The target is a bacterial type I restriction enzyme R protein N-terminal domain-containing protein: MRKLNLPAYDFRHRTEGEMTLVLDVYRKRFVKLTPEEEVRQRFARYLVEEKGFPASLIMTEYSLKLNKLTRRCDILVHKPAGHPALLVECKAPEVSISQASFDQVARYNLAFRVRYLIVTNGLKHYCCQLDFETEKISFLSEIPAYADLLTI

The starting design is a 63-residue minibinder: QEKTEEELFEELLREARRRARELEEEARRRGGGDDTEDLLMQAMMYKALAAVLEYLRKLRRRR

The two are predicted to dock like this:
């Protein structure tokens, strides 16, 4: 795994010809290890190991077809009752985060209506919280703990 | 004090636009150097959320 602004973790790899694969425990299969996939896998693992997220409530590369919105989000986290709580858009580390990056994650939220949105390229992480009760939208200095998602 | 979904979207749209302006103005006051990158990135998210809220408002008015 390359050097990112995320902890290093051990992942299971597999080689098929010249292609390296990594085990995605959320999709339960080996997937091609691209720079973006590396960010996705390490960020999902960071949520589990450092922020207390249950792995069983994390989905990677999840597709949703709802109200004519057909989009795939990089990481989706649910509450125990099944309601979506947090979305992550992942980019490869060499990709500069741009307006288009934020537009993409905001459009996904049309379908999911989560309170936490994250954009990351593995080096910089931007997290915002939408608080519908106070009508505030705030940026957080750190990624929330899972317990934070469970509050009203 | 209960708010309709439409009133909530209007307040969030106003908040997103206000925050984007504030962050861009602050970046301008600081001269636009490297230390303003996070301010501009945050403004980009507020602009993205505003665009989505505006889209939802247009959908409700058409229907």

The site combines a helical stretch of the target, including Phe102 and Leu110, with strands bearing Tyr126, Ile137 and Phe139. The binder's second helix lies across this largely hydrophobic surface, while its first helix meets target Phe132 and Glu135. Residues named here belong to the binder if numbered up to 63, and otherwise to the target.

All structures and outcomes are computed rather than measured, so they may not reflect real binding. Each design is made from, and compared with, the best so far, called the reference.

Would passing over Glu11 to Asp, Met44 to Lys and Tyr46 to Phe mean missing a better binder?

Prediction: No, expected binding declines sharply. In the reference, Glu11 sits near target Glu135, Met44 rests against Ser98, Gln99 and Phe102, and Tyr46 hydrogen-bonds to the Ile137 backbone. The variant cannot be placed reliably. A charge beside Phe102 or the missing tyrosine hydroxyl could be responsible.

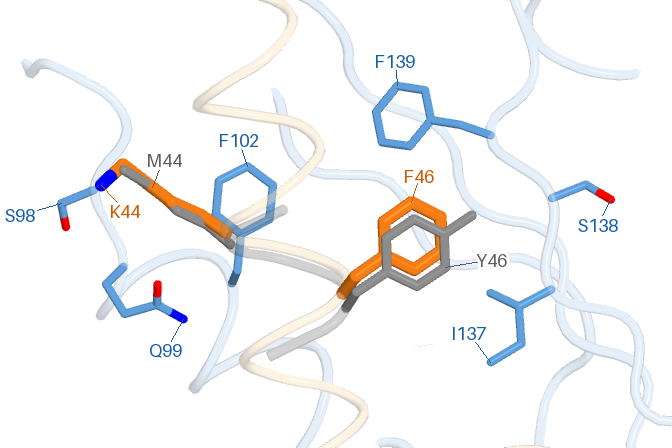
Met44 to Lys and Tyr46 to Phe near target Phe102, Ile137 and Phe139, with old side chains gray, new ones orange and target residues blue. Throughout, dashed lines are the polar contacts of just the one model drawn; a bond that most other predictions lack is treated as absent in the text.

Should Lys47 to Tyr be avoided?

Prediction: Yes, modelled binding drops steeply. Lys47 only grazes target Gln99, yet the variant has no dependable placement. So slight a contact does not explain the loss.

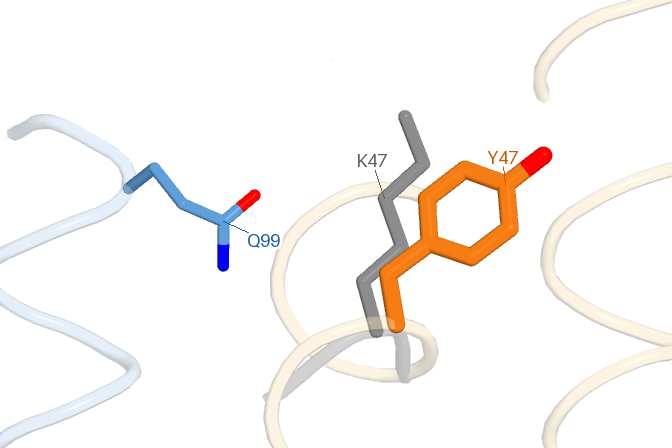
Lys47 to Tyr near target Gln99, with the variant laid onto the earlier design's pose.

True or false: Met44 to His would cost the binder some predicted binding.

Prediction: True, much of it is lost. Met44 lies against target Ser98, Gln99 and Phe102, and with histidine the binder's position becomes uncertain. In this sequence, a rigid polar ring may be a poor substitute for a flexible hydrophobic chain.

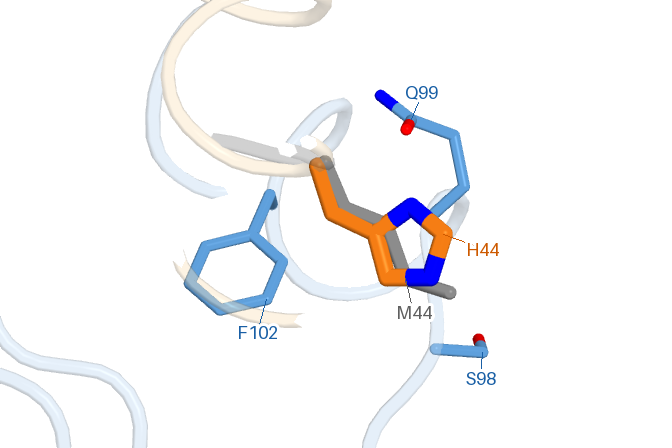
Met44 to His beside target Ser98, Gln99 and Phe102.

True or false: Lys3 to Arg, Glu11 to Met and Asp38 to Lys would boost predicted affinity.

Prediction: False; it stays about level, and the reference is unchanged. Arg3 keeps the salt bridge to target Glu135, and Met11 removes a negative charge beside that residue. Lys38 gives up aspartate's bonds to Lys124 and Tyr126. A gain and a loss may be cancelling.

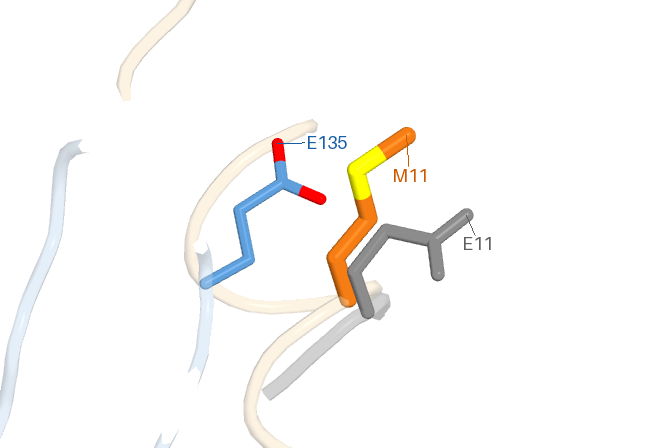
Glu11 to Met beside target Glu135.

Is binding preserved, improved or reduced following Phe9 to Leu, Asp38 to Trp and Leu56 to His?

Prediction: Computed binding is reduced. Trp38 touches target Tyr126 and Phe139 but lacks aspartate's salt bridge and hydrogen bond. His56 hardly reaches Leu110, which leucine lay against, and Leu9 loses a faint contact with Arg113. Any of these could contribute.

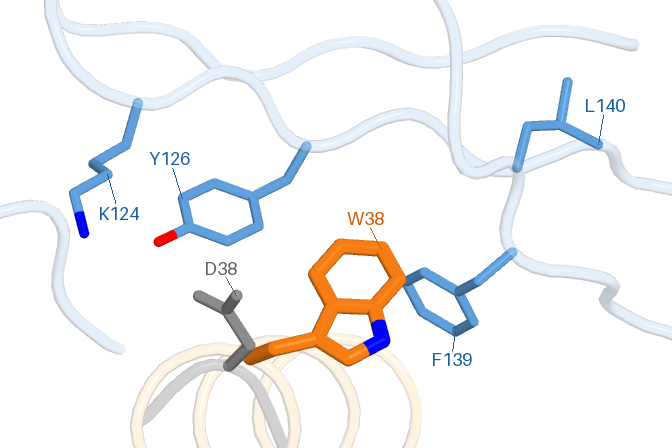
Asp38 to Trp among target Lys124, Tyr126 and Phe139.

Is a design with Phe9 to Tyr, Met45 to Ala and Leu49 to Phe expected to keep, gain or lose binding?

Prediction: It is expected to lose a great deal. Met45 normally nestles among target Phe102, Val105, Leu117, Cys128 and Phe139, while Leu49 meets Ile137 and Phe9 brushes Arg113. No convincing complex emerges for the variant. Alanine may leave a cavity, and Phe49 may crowd its surroundings.

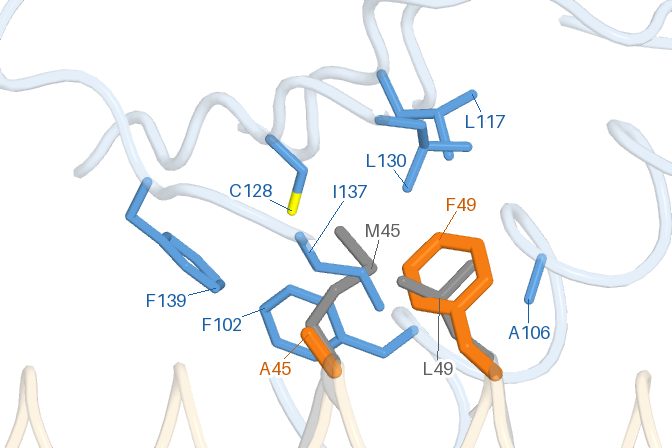
Met45 to Ala and Leu49 to Phe among target Phe102, Leu117, Ile137 and Phe139.

Would leaving out Gln42 to Met mean missing a better binder?

Prediction: Yes, modelled binding improves, and this design becomes the reference. Both side chains contact target Phe139, but methionine probably suits that aromatic ring better than a polar amide does. Elsewhere, binder Phe9 settles against Arg113.

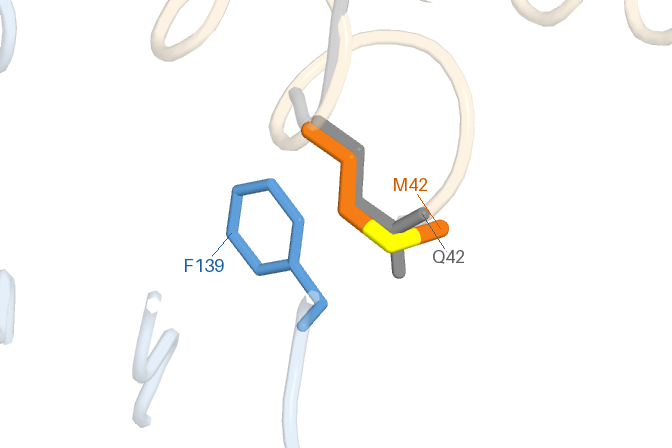
Gln42 to Met beside target Phe139.

Should we steer clear of Leu56 to Lys?

Prediction: As a single mutation, yes; expected binding falls sharply. Leu56 rests on target Leu110, and the variant finds no reliable position. Putting a charge at this hydrophobic contact may be costly in the present sequence.

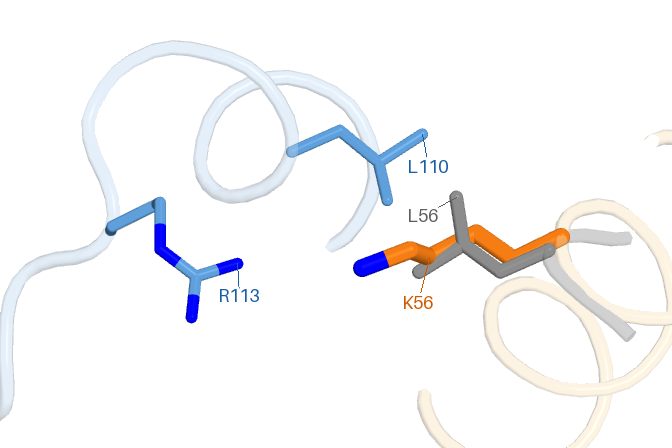
Leu56 to Lys near target Leu110 and Arg113.

True or false: Leu8 to Phe, Glu11 to Gln and Glu37 to Asp would weaken predicted binding.

Prediction: True, and by a large margin. Phe8 still meets target Phe132 and Glu135, Gln11 stays against Glu135, and Asp37 loses only marginal contacts. However, binder Glu5 and Phe9 let go of Arg113, and Leu12 leaves Phe132. The bulkier Phe8 may disturb the seating of the first helix.

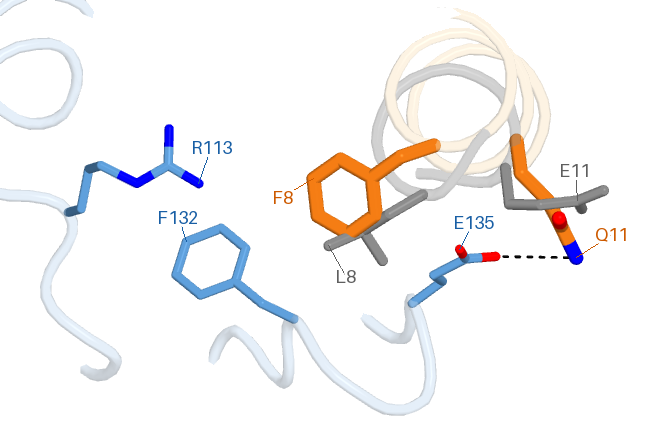
Leu8 to Phe and Glu11 to Gln near target Arg113, Phe132 and Glu135.

True or false: Leu8 to Ile, Glu11 to Ser and Leu56 to Lys would raise predicted affinity.

Prediction: True, it goes up, and all three join Met42 in the new reference. Ile8 keeps target Phe132 but leaves Glu135, while Ser11 replaces a like-charge pairing with a hydrogen bond to Glu135. Lys56 lies along Leu110 and hydrogen-bonds to its backbone. Binder Phe9, Leu49 and Val52 gain contacts with Phe132, Leu130 and Asn109, respectively. Since Lys56 alone fares badly, one or both first-helix mutations appear to make the difference.

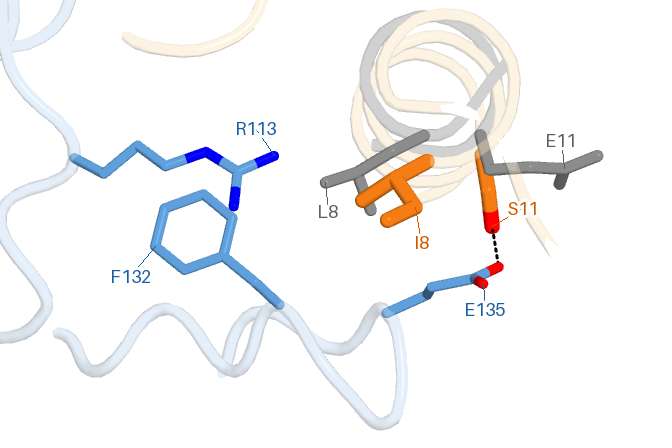
Leu8 to Ile and Glu11 to Ser near target Arg113, Phe132 and Glu135.

Is binding preserved, improved or reduced after Ile8 to Lys, Met42 to Leu and Lys56 to Met?

Prediction: Modelled binding is greatly reduced. The replaced residues touch target Phe132, Phe139 and Leu110, respectively, and the new arrangement is too uncertain to read. A charge beside Phe132 is one plausible cause, and methionine cannot donate the hydrogen bond that Lys56 does.

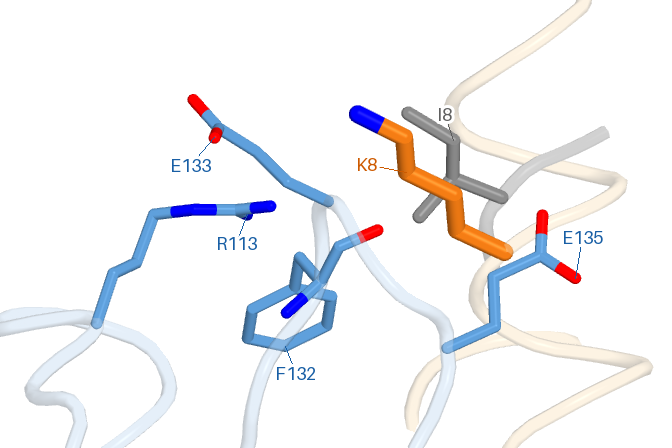
Ile8 to Lys near target Arg113, Phe132 and Glu135.

Would you expect the Leu49 to Ile design to keep, gain or lose binding?

Prediction: It is expected to keep about the same binding, so the reference retains Leu49. Isoleucine holds on to target Leu130 and Ile137 and trades Ala106 for Leu117. This hydrophobic patch seems to accept either shape.

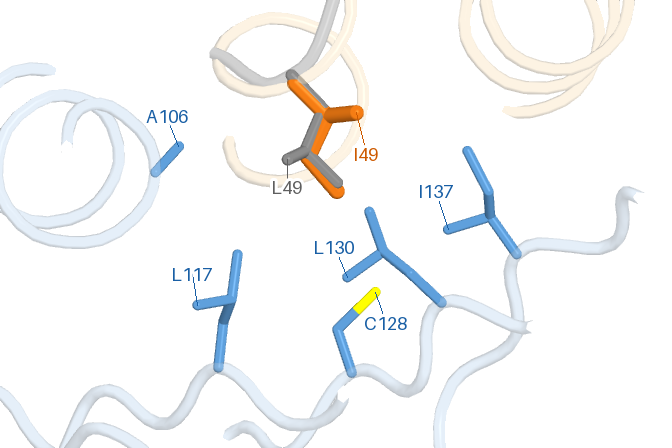
Leu49 to Ile among target Ala106, Leu117, Leu130 and Ile137.

Would skipping Ser11 to Arg, Met44 to Phe and Ala48 to His mean missing a better binder?

Prediction: No, computed binding is far weaker. In the reference, Ser11 bonds to target Glu135, Met44 touches Phe102, and little Ala48 fits against Phe102 and Asp103. The variant lacks a trustworthy placement, perhaps because two new rings crowd the target's helix.

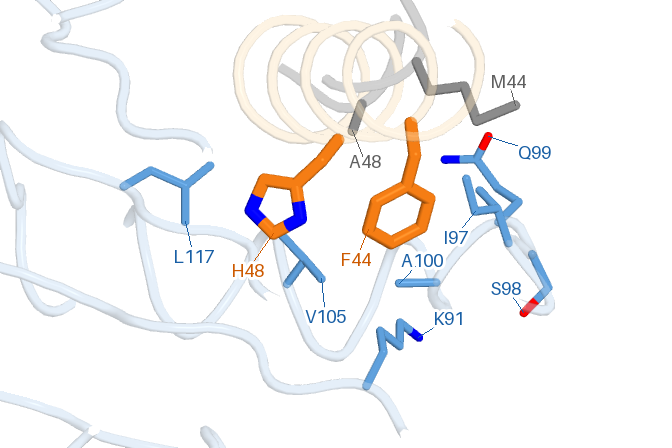
Met44 to Phe and Ala48 to His with target Ile97, Ser98, Gln99 and Val105.

Should the combination of Lys47 to Arg, Ala48 to Arg and Lys56 to Tyr be avoided?

Prediction: Yes, expected binding drops heavily. Arg48 gains a salt bridge to target Asp103, and hydrogen bonds to the target's backbone appear elsewhere. But Arg47 makes no lasting contact, Tyr56 lacks the bond to Leu110, and binder Asp38 and Met41 lose packing against Tyr126 and Ile97, respectively. The new bonds apparently fail to offset the altered fit.

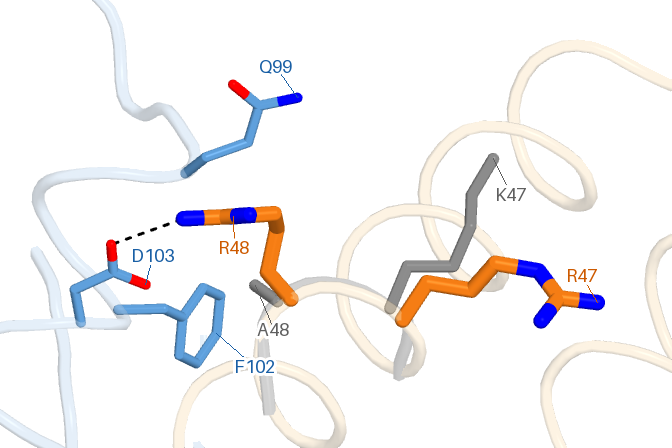
Ala48 to Arg and Lys47 to Arg near target Gln99, Phe102 and Asp103, with the old binder laid onto the new pose.

True or false: Asp38 to Leu would cost some predicted binding.

Prediction: True, it declines. Leucine still touches target Tyr126 but can neither hydrogen-bond to it nor pair with Lys124. Binder Glu37 picks up a salt bridge to Lys124, seemingly without making up for aspartate's polar contacts.

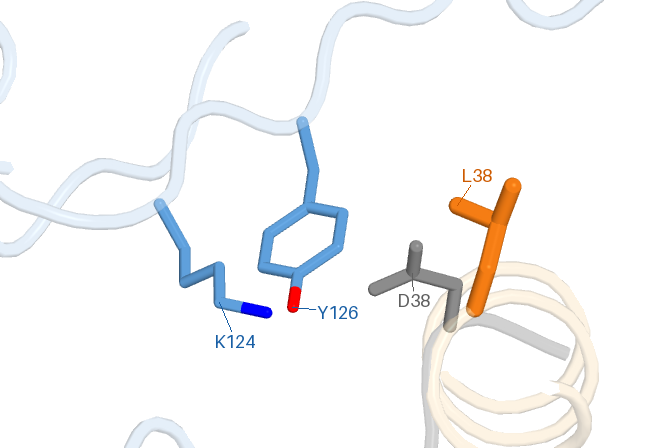
Asp38 to Leu beside target Lys124 and Tyr126.

True or false: Met44 to His would boost the predicted affinity of the current reference.

Prediction: False; it stays about level, and Met44 remains. His44 keeps the backbone hydrogen bond to target Gln99 and adds another bond to that residue. It touches Phe102 but not Ser98, and binder Glu15 leaves Lys136. The same mutation is very costly in the starting design, so the changes adopted since may make this position more forgiving.

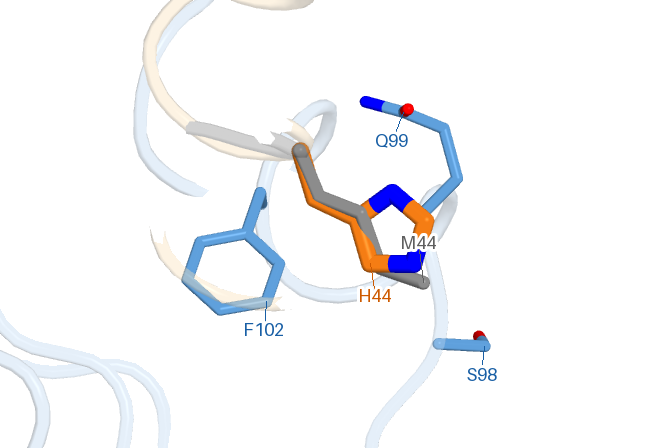
Met44 to His near target Ser98, Gln99 and Phe102.

Is binding preserved, improved or reduced with Phe9 to Asp, Met45 to Tyr and Lys47 to Ile?

Prediction: Computed binding is much reduced. Asp9 forms a salt bridge with target Arg113 but gives up Phe132, Tyr45 loses Val105, and Ile47 has no stable partner. The binder shifts, parting Leu49 from Ala106 and Val52 from Asn109. Tyrosine may be too bulky for methionine's pocket, though its effect is not isolated.

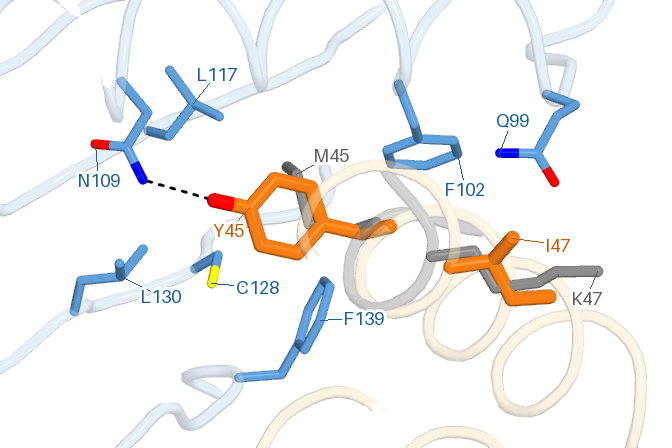
Met45 to Tyr and Lys47 to Ile with target Gln99, Phe102, Leu117 and Phe139.

Is a design with Asp38 to Glu, Tyr46 to Phe and Tyr55 to Ile likely to keep, gain or lose binding?

Prediction: It is expected to lose binding. Glu38 keeps the charge but not the contacts with target Lys124 and Tyr126, suggesting that length matters. Phe46 stays against Ile137 and Phe139 without tyrosine's hydrogen bond, although binder Arg19 now bonds to the Ile137 backbone. Ile55 still meets Leu110. The lost polar contacts are plausible causes.

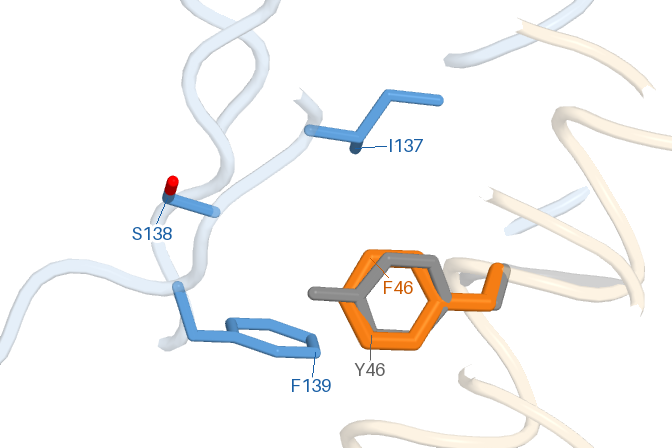
Tyr46 to Phe beside target Ile137, Ser138 and Phe139.

The best design carries Leu8 to Ile, Glu11 to Ser, Gln42 to Met and Leu56 to Lys, and is predicted to bind far better than the start: QEKTEEEIFESLLREARRRARELEEEARRRGGGDDTEDLLMMAMMYKALAAVLEYKRKLRRRR

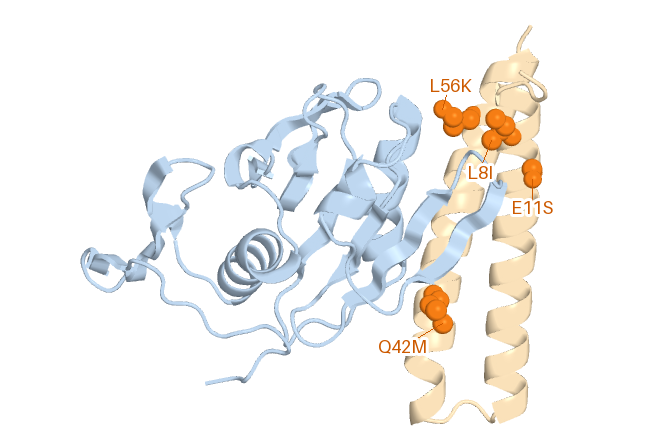
The final complex, with the target pale blue, the binder pale orange and side chains that differ from the start as orange spheres.

The predictions favor a closely fitted hydrophobic face on the binder's second helix. Met41, Met44 and Met45 gather around target Phe102, Met42 covers Phe139, leucine or isoleucine at 49 meets Leu130 and Ile137, and Val52 and Tyr55 reach Leu110. Designs that resize Met45 or enlarge Ala48 fare badly, though always alongside other mutations. On the first helix, the favored combination places hydrophobic Ile8, Phe9 and Leu12 against target Phe132, with small, polar Ser11 beside Glu135.

Among the polar contacts, the predictions favor a short acid, Asp38, at target Lys124 and Tyr126 and, less certainly, the Tyr46 hydroxyl at the Ile137 backbone. They argue against tyrosine in place of Lys47 and, tentatively, against a ring or a charge at position 8. Lys56 and His44 are each very costly in one sequence and tolerated in another, so they are best judged together with the rest of the binder.